Scientist: The target is a GreA/GreB family elongation factor from Chitinophaga.

Target sequence: MNITQKSQPIIHQDDHAIILTYLGTEATDPLKTKLEQAKIVPQDEFPRDVVRLHSRVVVRDKMARMNFTYHMALPGSNQSVVAPIGMAILGLQKGEEVRLQERNGKKYYIVMEVSNPTS

Starting binder: SAEDELREKSSAFLDYLASQTDDPAEYERAVRAVDAYLKEAERKGLRVSDFYDFLGRLVKGRRLRQGGHWYLMSFTRRGDDVSYSTNRLN

Co-folded model of the target and the binder:
Amino acid sequence: MNITQKSQPIIHQDDHAIILTYLGTEATDPLKTKLEQAKIVPQDEFPRDVVRLHSRVVVRDKMARMNFTYHMALPGSNQSVVAPIGMAILGLQKGEEVRLQERNGKKYYIVMEVSNPTS
Amino acid sequence: SAEDELREKSSAFLDYLASQTDDPAEYERAVRAVDAYLKEAERKGLRVSDFYDFLGRLVKGRRLRQGGHWYLMSFTRRGDDVSYSTNRLN
Repeated sequence: MNITQKSQPIIHQDDHAIILTYLGTEATDPLKTKLEQAKIVPQDEFPRDVVRLHSRVVVRDKMARMNFTYHMALPGSNQSVVAPIGMAILGLQKGEEVRLQERNGKKYYIVMEVSNPTS
Repeated sequence: SAEDELREKSSAFLDYLASQTDDPAEYERAVRAVDAYLKEAERKGLRVSDFYDFLGRLVKGRRLRQGGHWYLMSFTRRGDDVSYSTNRLN
């Protein structure tokens, strides 16, 4: 599974630490690759319209022409940050697109809205 | 075709639901309902608008469990643009 996006992902430094701890002995190649390619920034440099953990994100599935509100939750029994759509949109800014290439097809998402806590 | 469009939209919905709930019984119930609907659509030639009505009924008032929190599902439709969202309750 490959994730293709135009811009370098921007990852909050606290999120980076949390995600690495969670992935510890298990890692998916796409999420690990995204973390390795990302610009890791502290809170005072993190843009308010970039997807991070706990973001409320409106995502458009371009092929299905449907919008979904995605909540970027920490992993639990549902590992949403490691789910394909969660991995694809993490670190993206409002208006950015991402292609997720799977075994038998491609998914195209655009980040329509991002709501982050605090500012 | 309408059948291809229905399969694409149902796949997107099920992928979304899988990302939003940690209750496997809830996900399996949705999969069965969608599969049954798609089989009926093949026999009767149902339209995409009928599928949207079906999805709206499937999610109306439904709550999802994720990450220790409850979320209320909602569905809105504006012409051919449809939105599924969840809102945290606690």

All structures and outcomes here are a model's predictions, plausible but not verified by measurement.

The first candidate is Phe13Met, in the binder's first helix, where phenylalanine just grazes the target's Phe68. How does it compare with the start?

Colleague: It is predicted to bind far worse, and the model cannot place it reliably. Such a light contact hardly explains so large a loss.

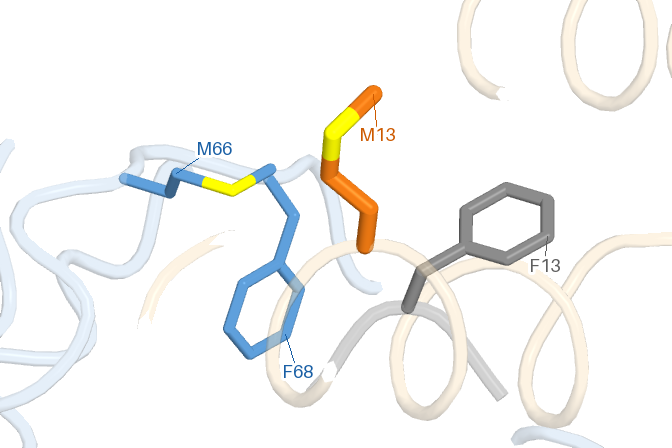
Phe13Met beside the target's Met66 and Phe68, with the old side chain gray, the new one orange and target residues blue. In every panel, a dashed line is a polar contact in that particular model; the text goes by what most predictions agree on, which may be fewer bonds.

Scientist: Is Phe13Leu, at the same spot by the target's Phe68, likely to hurt?

Colleague: Yes, badly, with no dependable binding arrangement predicted. Leucine is hydrophobic too, so that property alone seems insufficient.

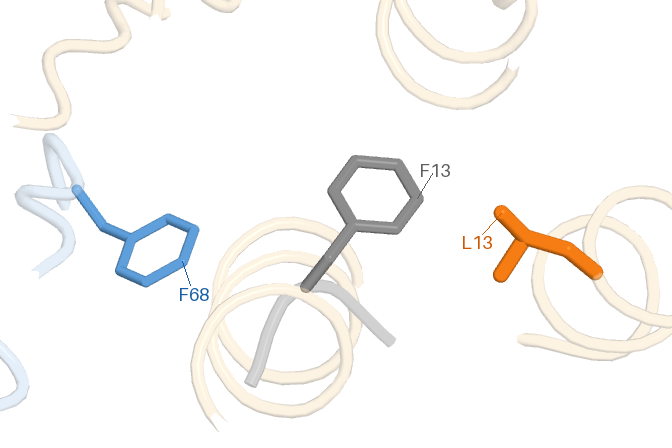
Phe13Leu overlaid on the earlier design's pose, with the target's Phe68.

Scientist: The binder's Tyr16, on the same helix, rests against the target's Phe68 and Thr69 and hydrogen-bonds to the Thr69 backbone. What does Tyr16Met do to affinity?

Colleague: Predicted affinity falls sharply, and the placement becomes uncertain. Methionine has neither the ring nor the hydroxyl, and either could matter.

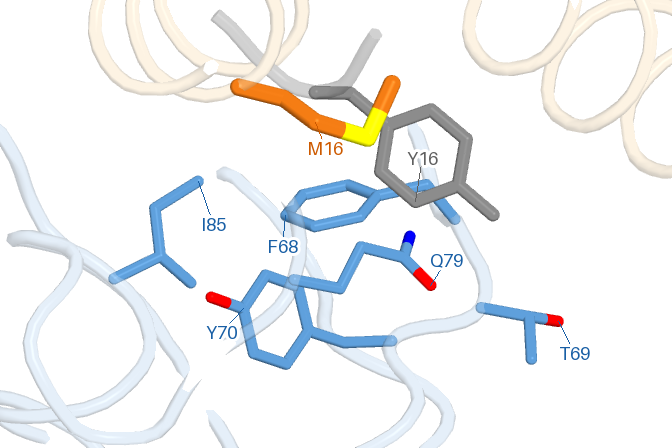
Tyr16Met with the target's Phe68, Thr69, Tyr70, Gln79 and Ile85.

Scientist: The binder's Ala12 also sits against the target's Phe68. How does Ala12Pro compare?

Colleague: It is expected to bind worse. Proline touches the target's Ala64 and Met66 instead. The binder's Glu5 loses its salt bridge to the target's Arg65, and its Lys9 loses a hydrogen bond to the target's Ala64 backbone. Proline lacks the amide hydrogen a helix relies on, so it may distort this stretch.

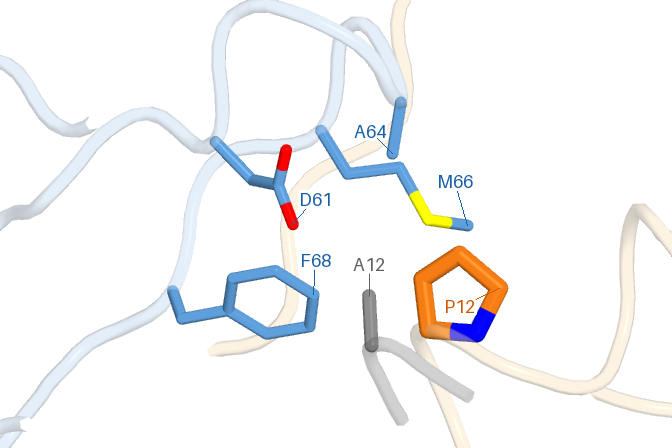
Ala12Pro with the target's Asp61, Ala64, Met66 and Phe68.

Scientist: Would Phe13Val, replacing the ring that brushes the target's Phe68, harm the interaction?

Colleague: Yes, the predicted loss is large, with no convincing complex. Since methionine, leucine and valine all fare poorly, I suspect the ring supports the binder's own fold, though the interface contacts can't show that.

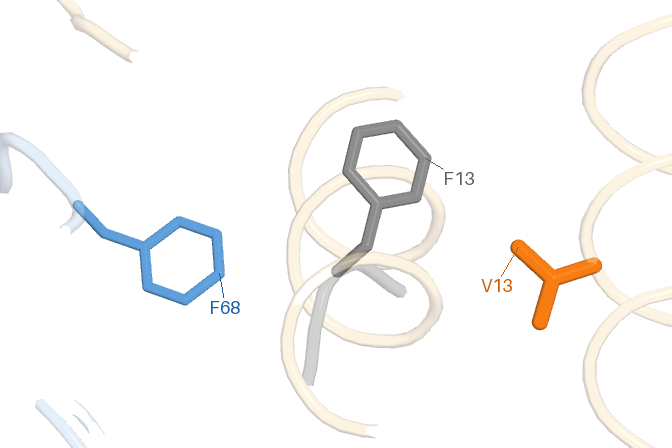
Phe13Val overlaid on the earlier design's pose, with the target's Phe68.

Scientist: The binder's Glu8, in the first helix, lies against the target's Met63 and Ala64, close to its negatively charged Asp61. What is the effect of Glu8Leu?

Colleague: Predicted affinity increases, so this becomes the running best. Leucine only skims Met63 and Ala64, which suggests the benefit comes from removing charge repulsion. The binder's Tyr16 now reaches the target's Tyr70, and its Gln20 hydrogen-bonds to the target's Gln79. The binder's Glu5 and Lys9 move away from the target's Arg65, ending a salt bridge and another repulsion, and its Ser19 leaves Tyr70.

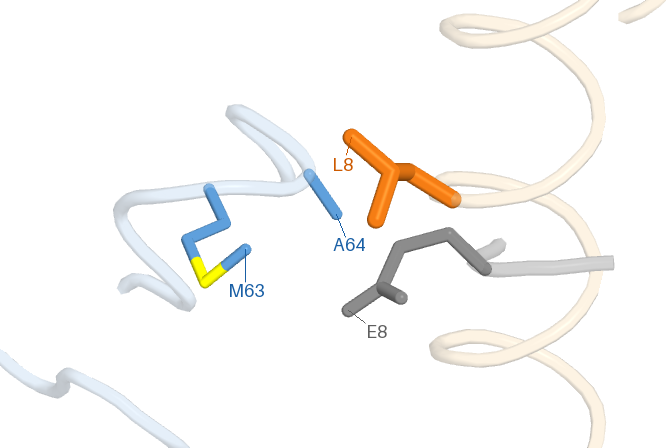
Glu8Leu with the target's Met63 and Ala64.

Scientist: The binder's neighboring Lys9 hydrogen-bonds to the target's Ala64 backbone and leans on Ala64 and Met66. How does Lys9Phe compare with the running best?

Colleague: Far worse, in the prediction. The ring meets the target's Ala64 and Arg65 but cannot make the hydrogen bond. Although the Glu5 salt bridge returns, the binder's Ala12, Tyr16 and Ser85 lose contact with the target's Phe68, Tyr70 and Thr69, respectively. Lysine probably helps hold the helix in position.

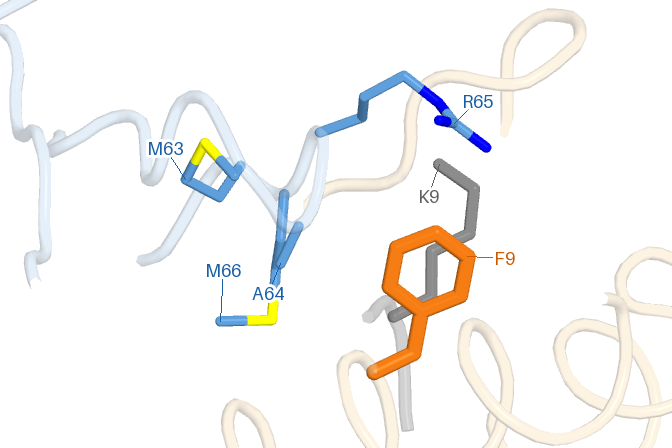
Lys9Phe with the target's Met63, Ala64, Arg65 and Met66.

Scientist: Is Ala12Ser likely to hurt, given that the alanine touches the target's Phe68?

Colleague: Yes, binding is predicted to weaken. Serine keeps that contact and hydrogen-bonds to the target's Asp61. Farther along, though, the binder's Gln20 trades the target's Gln79 for Tyr70 and the His71 backbone, and its Ala18 loses a backbone hydrogen bond to the target's Asn78. A polar group here may shift the helix, at a cost the new bonds don't repay.

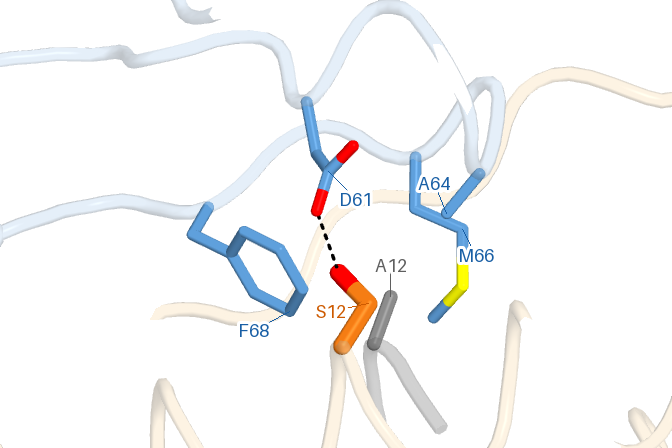
Ala12Ser with the target's Asp61, Ala64, Met66 and Phe68.

Scientist: The binder's Gln20, at the helix's far end, lies against the target's Gln79 and hydrogen-bonds to it. What does Gln20Met do?

Colleague: Expected affinity drops steeply, and no trustworthy pose emerges. Methionine is similar in size but lacks the amide, so the lost hydrogen bonding is a likely cause.

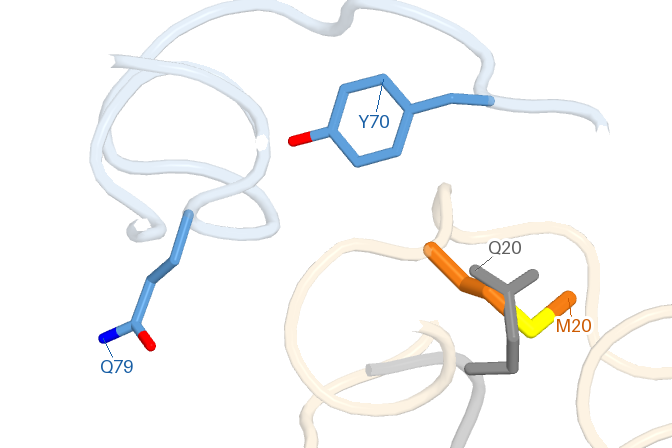
Gln20Met with the target's Tyr70 and Gln79.

Scientist: In the binder's third strand, Asp81 forms a salt bridge with the target's Arg60. How does Asp81Glu compare?

Colleague: It is predicted to bind comparably, so the running best stands. The longer glutamate gives up the bridge and just brushes the target's Asn67, while the binder's Ala18 loses its bond to the target's Asn78. Neither interaction appears essential.

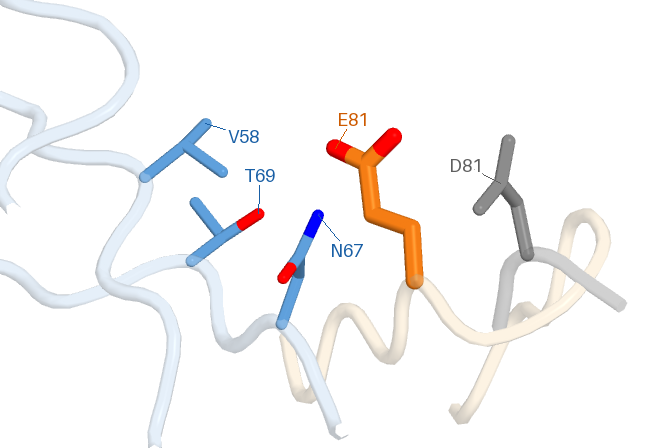
Asp81Glu with the target's Val58, Asn67 and Thr69, the old binder overlaid on the new pose.

Scientist: The binder's Tyr16 now spans the target's Phe68, Thr69 and Tyr70, still bonded to the Thr69 backbone. Would Tyr16Leu do harm?

Colleague: Yes, a great deal, and the model finds no clear docking arrangement. Like methionine, leucine presumably cannot replace a broad aromatic face tipped with a hydrogen-bonding group.

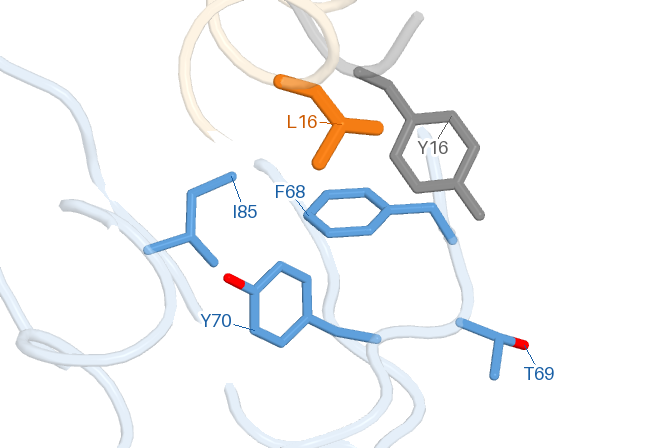
Tyr16Leu with the target's Phe68, Thr69, Tyr70 and Ile85.

Scientist: What is the effect of Gln20Arg, replacing the binder's link to the target's Gln79?

Colleague: Computed affinity decreases greatly, leaving the pose in doubt. Arginine can donate hydrogen bonds, but its extra length and charge may not suit this spot.

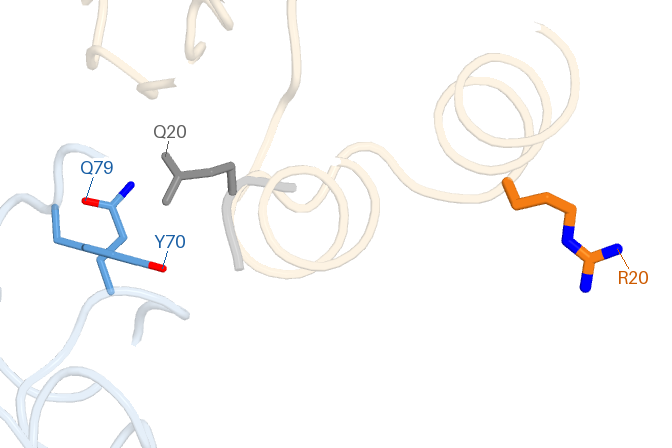
Gln20Arg overlaid on the earlier design's pose, with the target's Tyr70 and Gln79.

Scientist: And how does Gln20His, changing that same partner of the target's Gln79, compare with the running best?

Colleague: It too is predicted to bind far worse, without a settled pose. With nonpolar, charged and ring-shaped replacements all losing, glutamine's particular reach and amide geometry seem to matter.

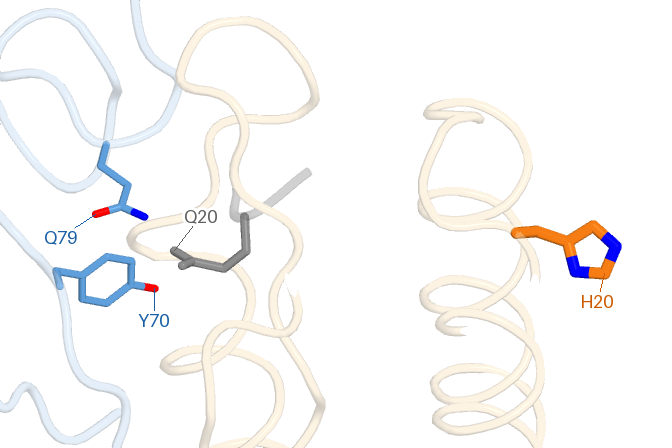
Gln20His overlaid on the earlier design's pose, with the target's Tyr70 and Gln79.

Scientist: The binder's Ala18, late in the first helix, makes a backbone hydrogen bond to the target's Asn78. Is Ala18Arg likely to hurt?

Colleague: No, it should help, and it joins Glu8Leu in the new running best. Arginine makes only glancing contact with Asn78, and the hydrogen bond is gone, so the contacts don't explain the predicted gain.

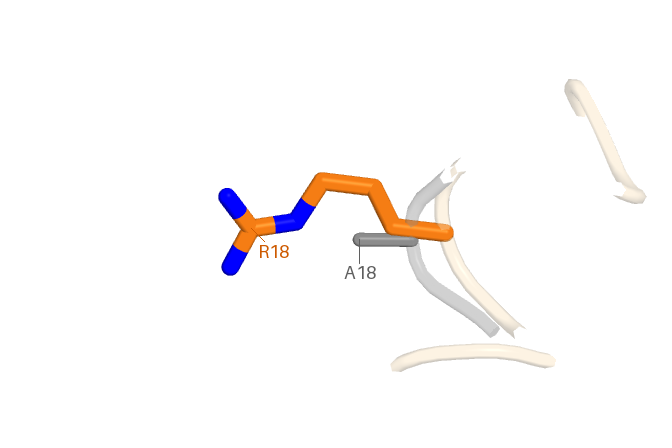
Ala18Arg, with no target residue close enough to be drawn.

Scientist: The binder's Lys9 still bonds to the target's Ala64 backbone and rests on Met66. What does Lys9Arg do to affinity?

Colleague: Predicted affinity decreases. Arginine keeps the Met66 contact but loses the hydrogen bond and brings its positive charge near the target's Arg65. Phenylalanine lost that bond too, which suggests it matters more than simply having a charge here.

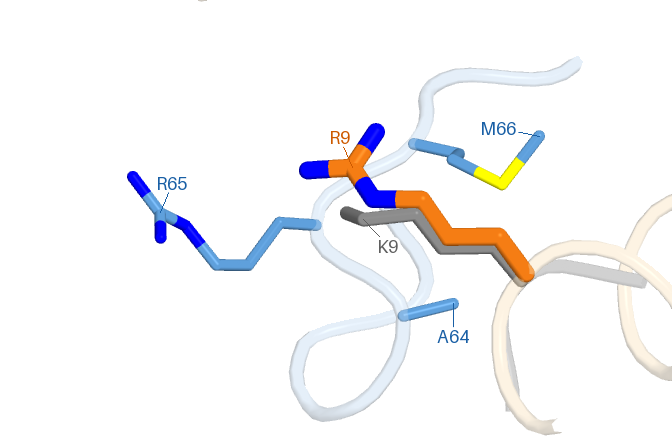
Lys9Arg with the target's Ala64, Arg65 and Met66.

Scientist: The binder's Leu8 lightly touches the target's Met63 and Ala64. How does Leu8Phe compare?

Colleague: Modelled binding is about the same, so leucine stays. The ring sits more fully against both residues, and the binder's Lys9 gains contact with Ala64. That fits the idea that shedding the negative charge counts for more than extra packing.

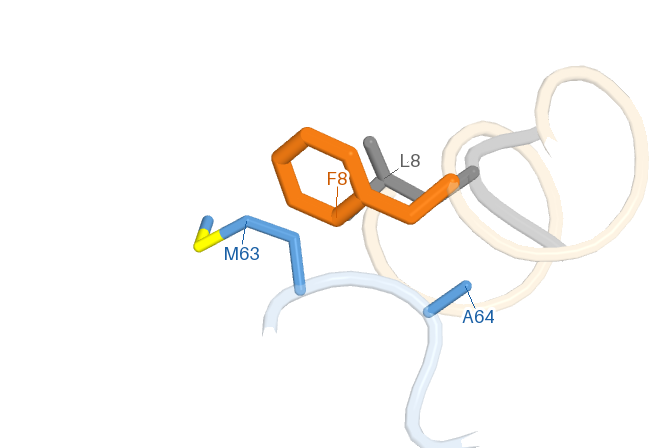
Leu8Phe with the target's Met63 and Ala64.

Scientist: Would Ala12Phe, where the binder's alanine meets the target's Phe68, be damaging?

Colleague: Yes, severely, with no credible complex predicted. There is probably too little room for a ring. Together with proline and serine, this points to a need for something small, nonpolar and comfortable in a helix.

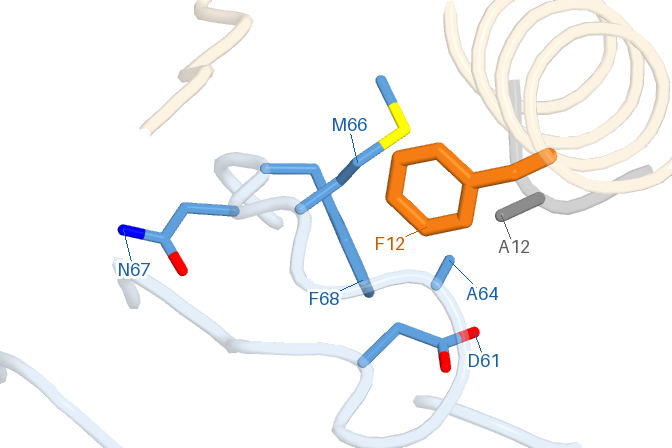
Ala12Phe with the target's Asp61, Ala64, Met66, Asn67 and Phe68.

Scientist: The binder's Tyr84, in the third strand, covers the target's Met66 and Phe68 and makes backbone hydrogen bonds with Asn67 and Thr69. What is the effect of Tyr84Ile?

Colleague: There is no discernible effect on predicted affinity, and the swap isn't kept. Isoleucine loses Met66 but retains Phe68 and the backbone bonds, while the binder's Ser83 gains a hydrogen bond to the target's Asn67. Isoleucine suits strands, and the backbone pairing probably matters more than the ring.

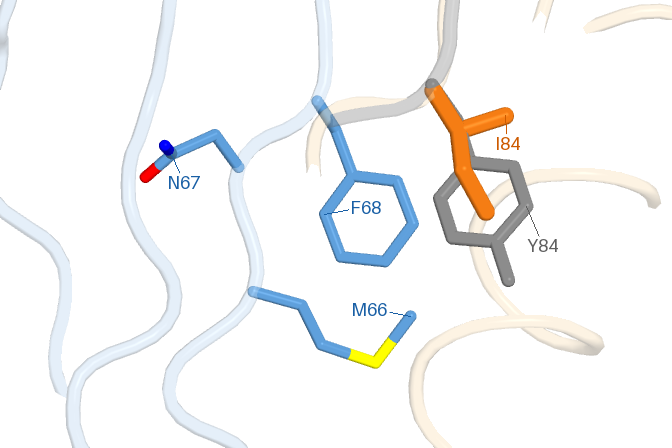
Tyr84Ile with the target's Met66, Asn67 and Phe68.

Scientist: Which design comes out best overall?

Colleague: The one carrying Glu8Leu/Ala18Arg. It is predicted to bind far better than the start, with a confidently modelled interface.

Final binder: SAEDELRLKSSAFLDYLRSQTDDPAEYERAVRAVDAYLKEAERKGLRVSDFYDFLGRLVKGRRLRQGGHWYLMSFTRRGDDVSYSTNRLN

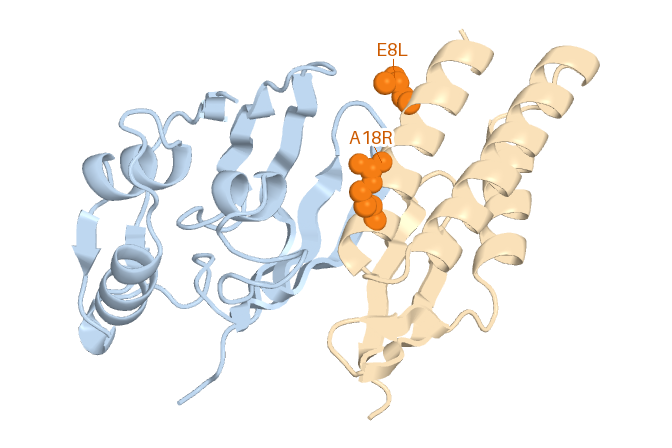
The whole final complex, with the target pale blue, the binder pale orange and side chains that differ from the start as orange spheres.

Scientist: So what does this target want from a binder?

Colleague: The predictions favor a helix and a strand gripping the target's stretch from Met66 to His71. The binder's Val82, Tyr84 and Thr86 make backbone hydrogen bonds along it. This strand shows some tolerance, accepting isoleucine at 84 and glutamate at 81.

The binder's helix is more demanding. The predictions favor lysine at 9 for the target's Ala64 backbone, alanine at 12 against Phe68, tyrosine at 16 across Phe68 to Tyr70, and glutamine at 20 for Gln79. Phenylalanine at 13 and arginine at 18 are preferred for reasons the contacts leave open. The binder's Asp15 forms a salt bridge with the target's Lys107, but its importance is untested. Position 8 does well with an uncharged, hydrophobic side chain.

They argue against negative charge near the target's Asp61 and arginine at binder position 9, beside the target's Arg65. They also disfavor bulk, polarity or proline at binder position 12, giving up the rings at 13 and 16, and replacing the glutamine at 20.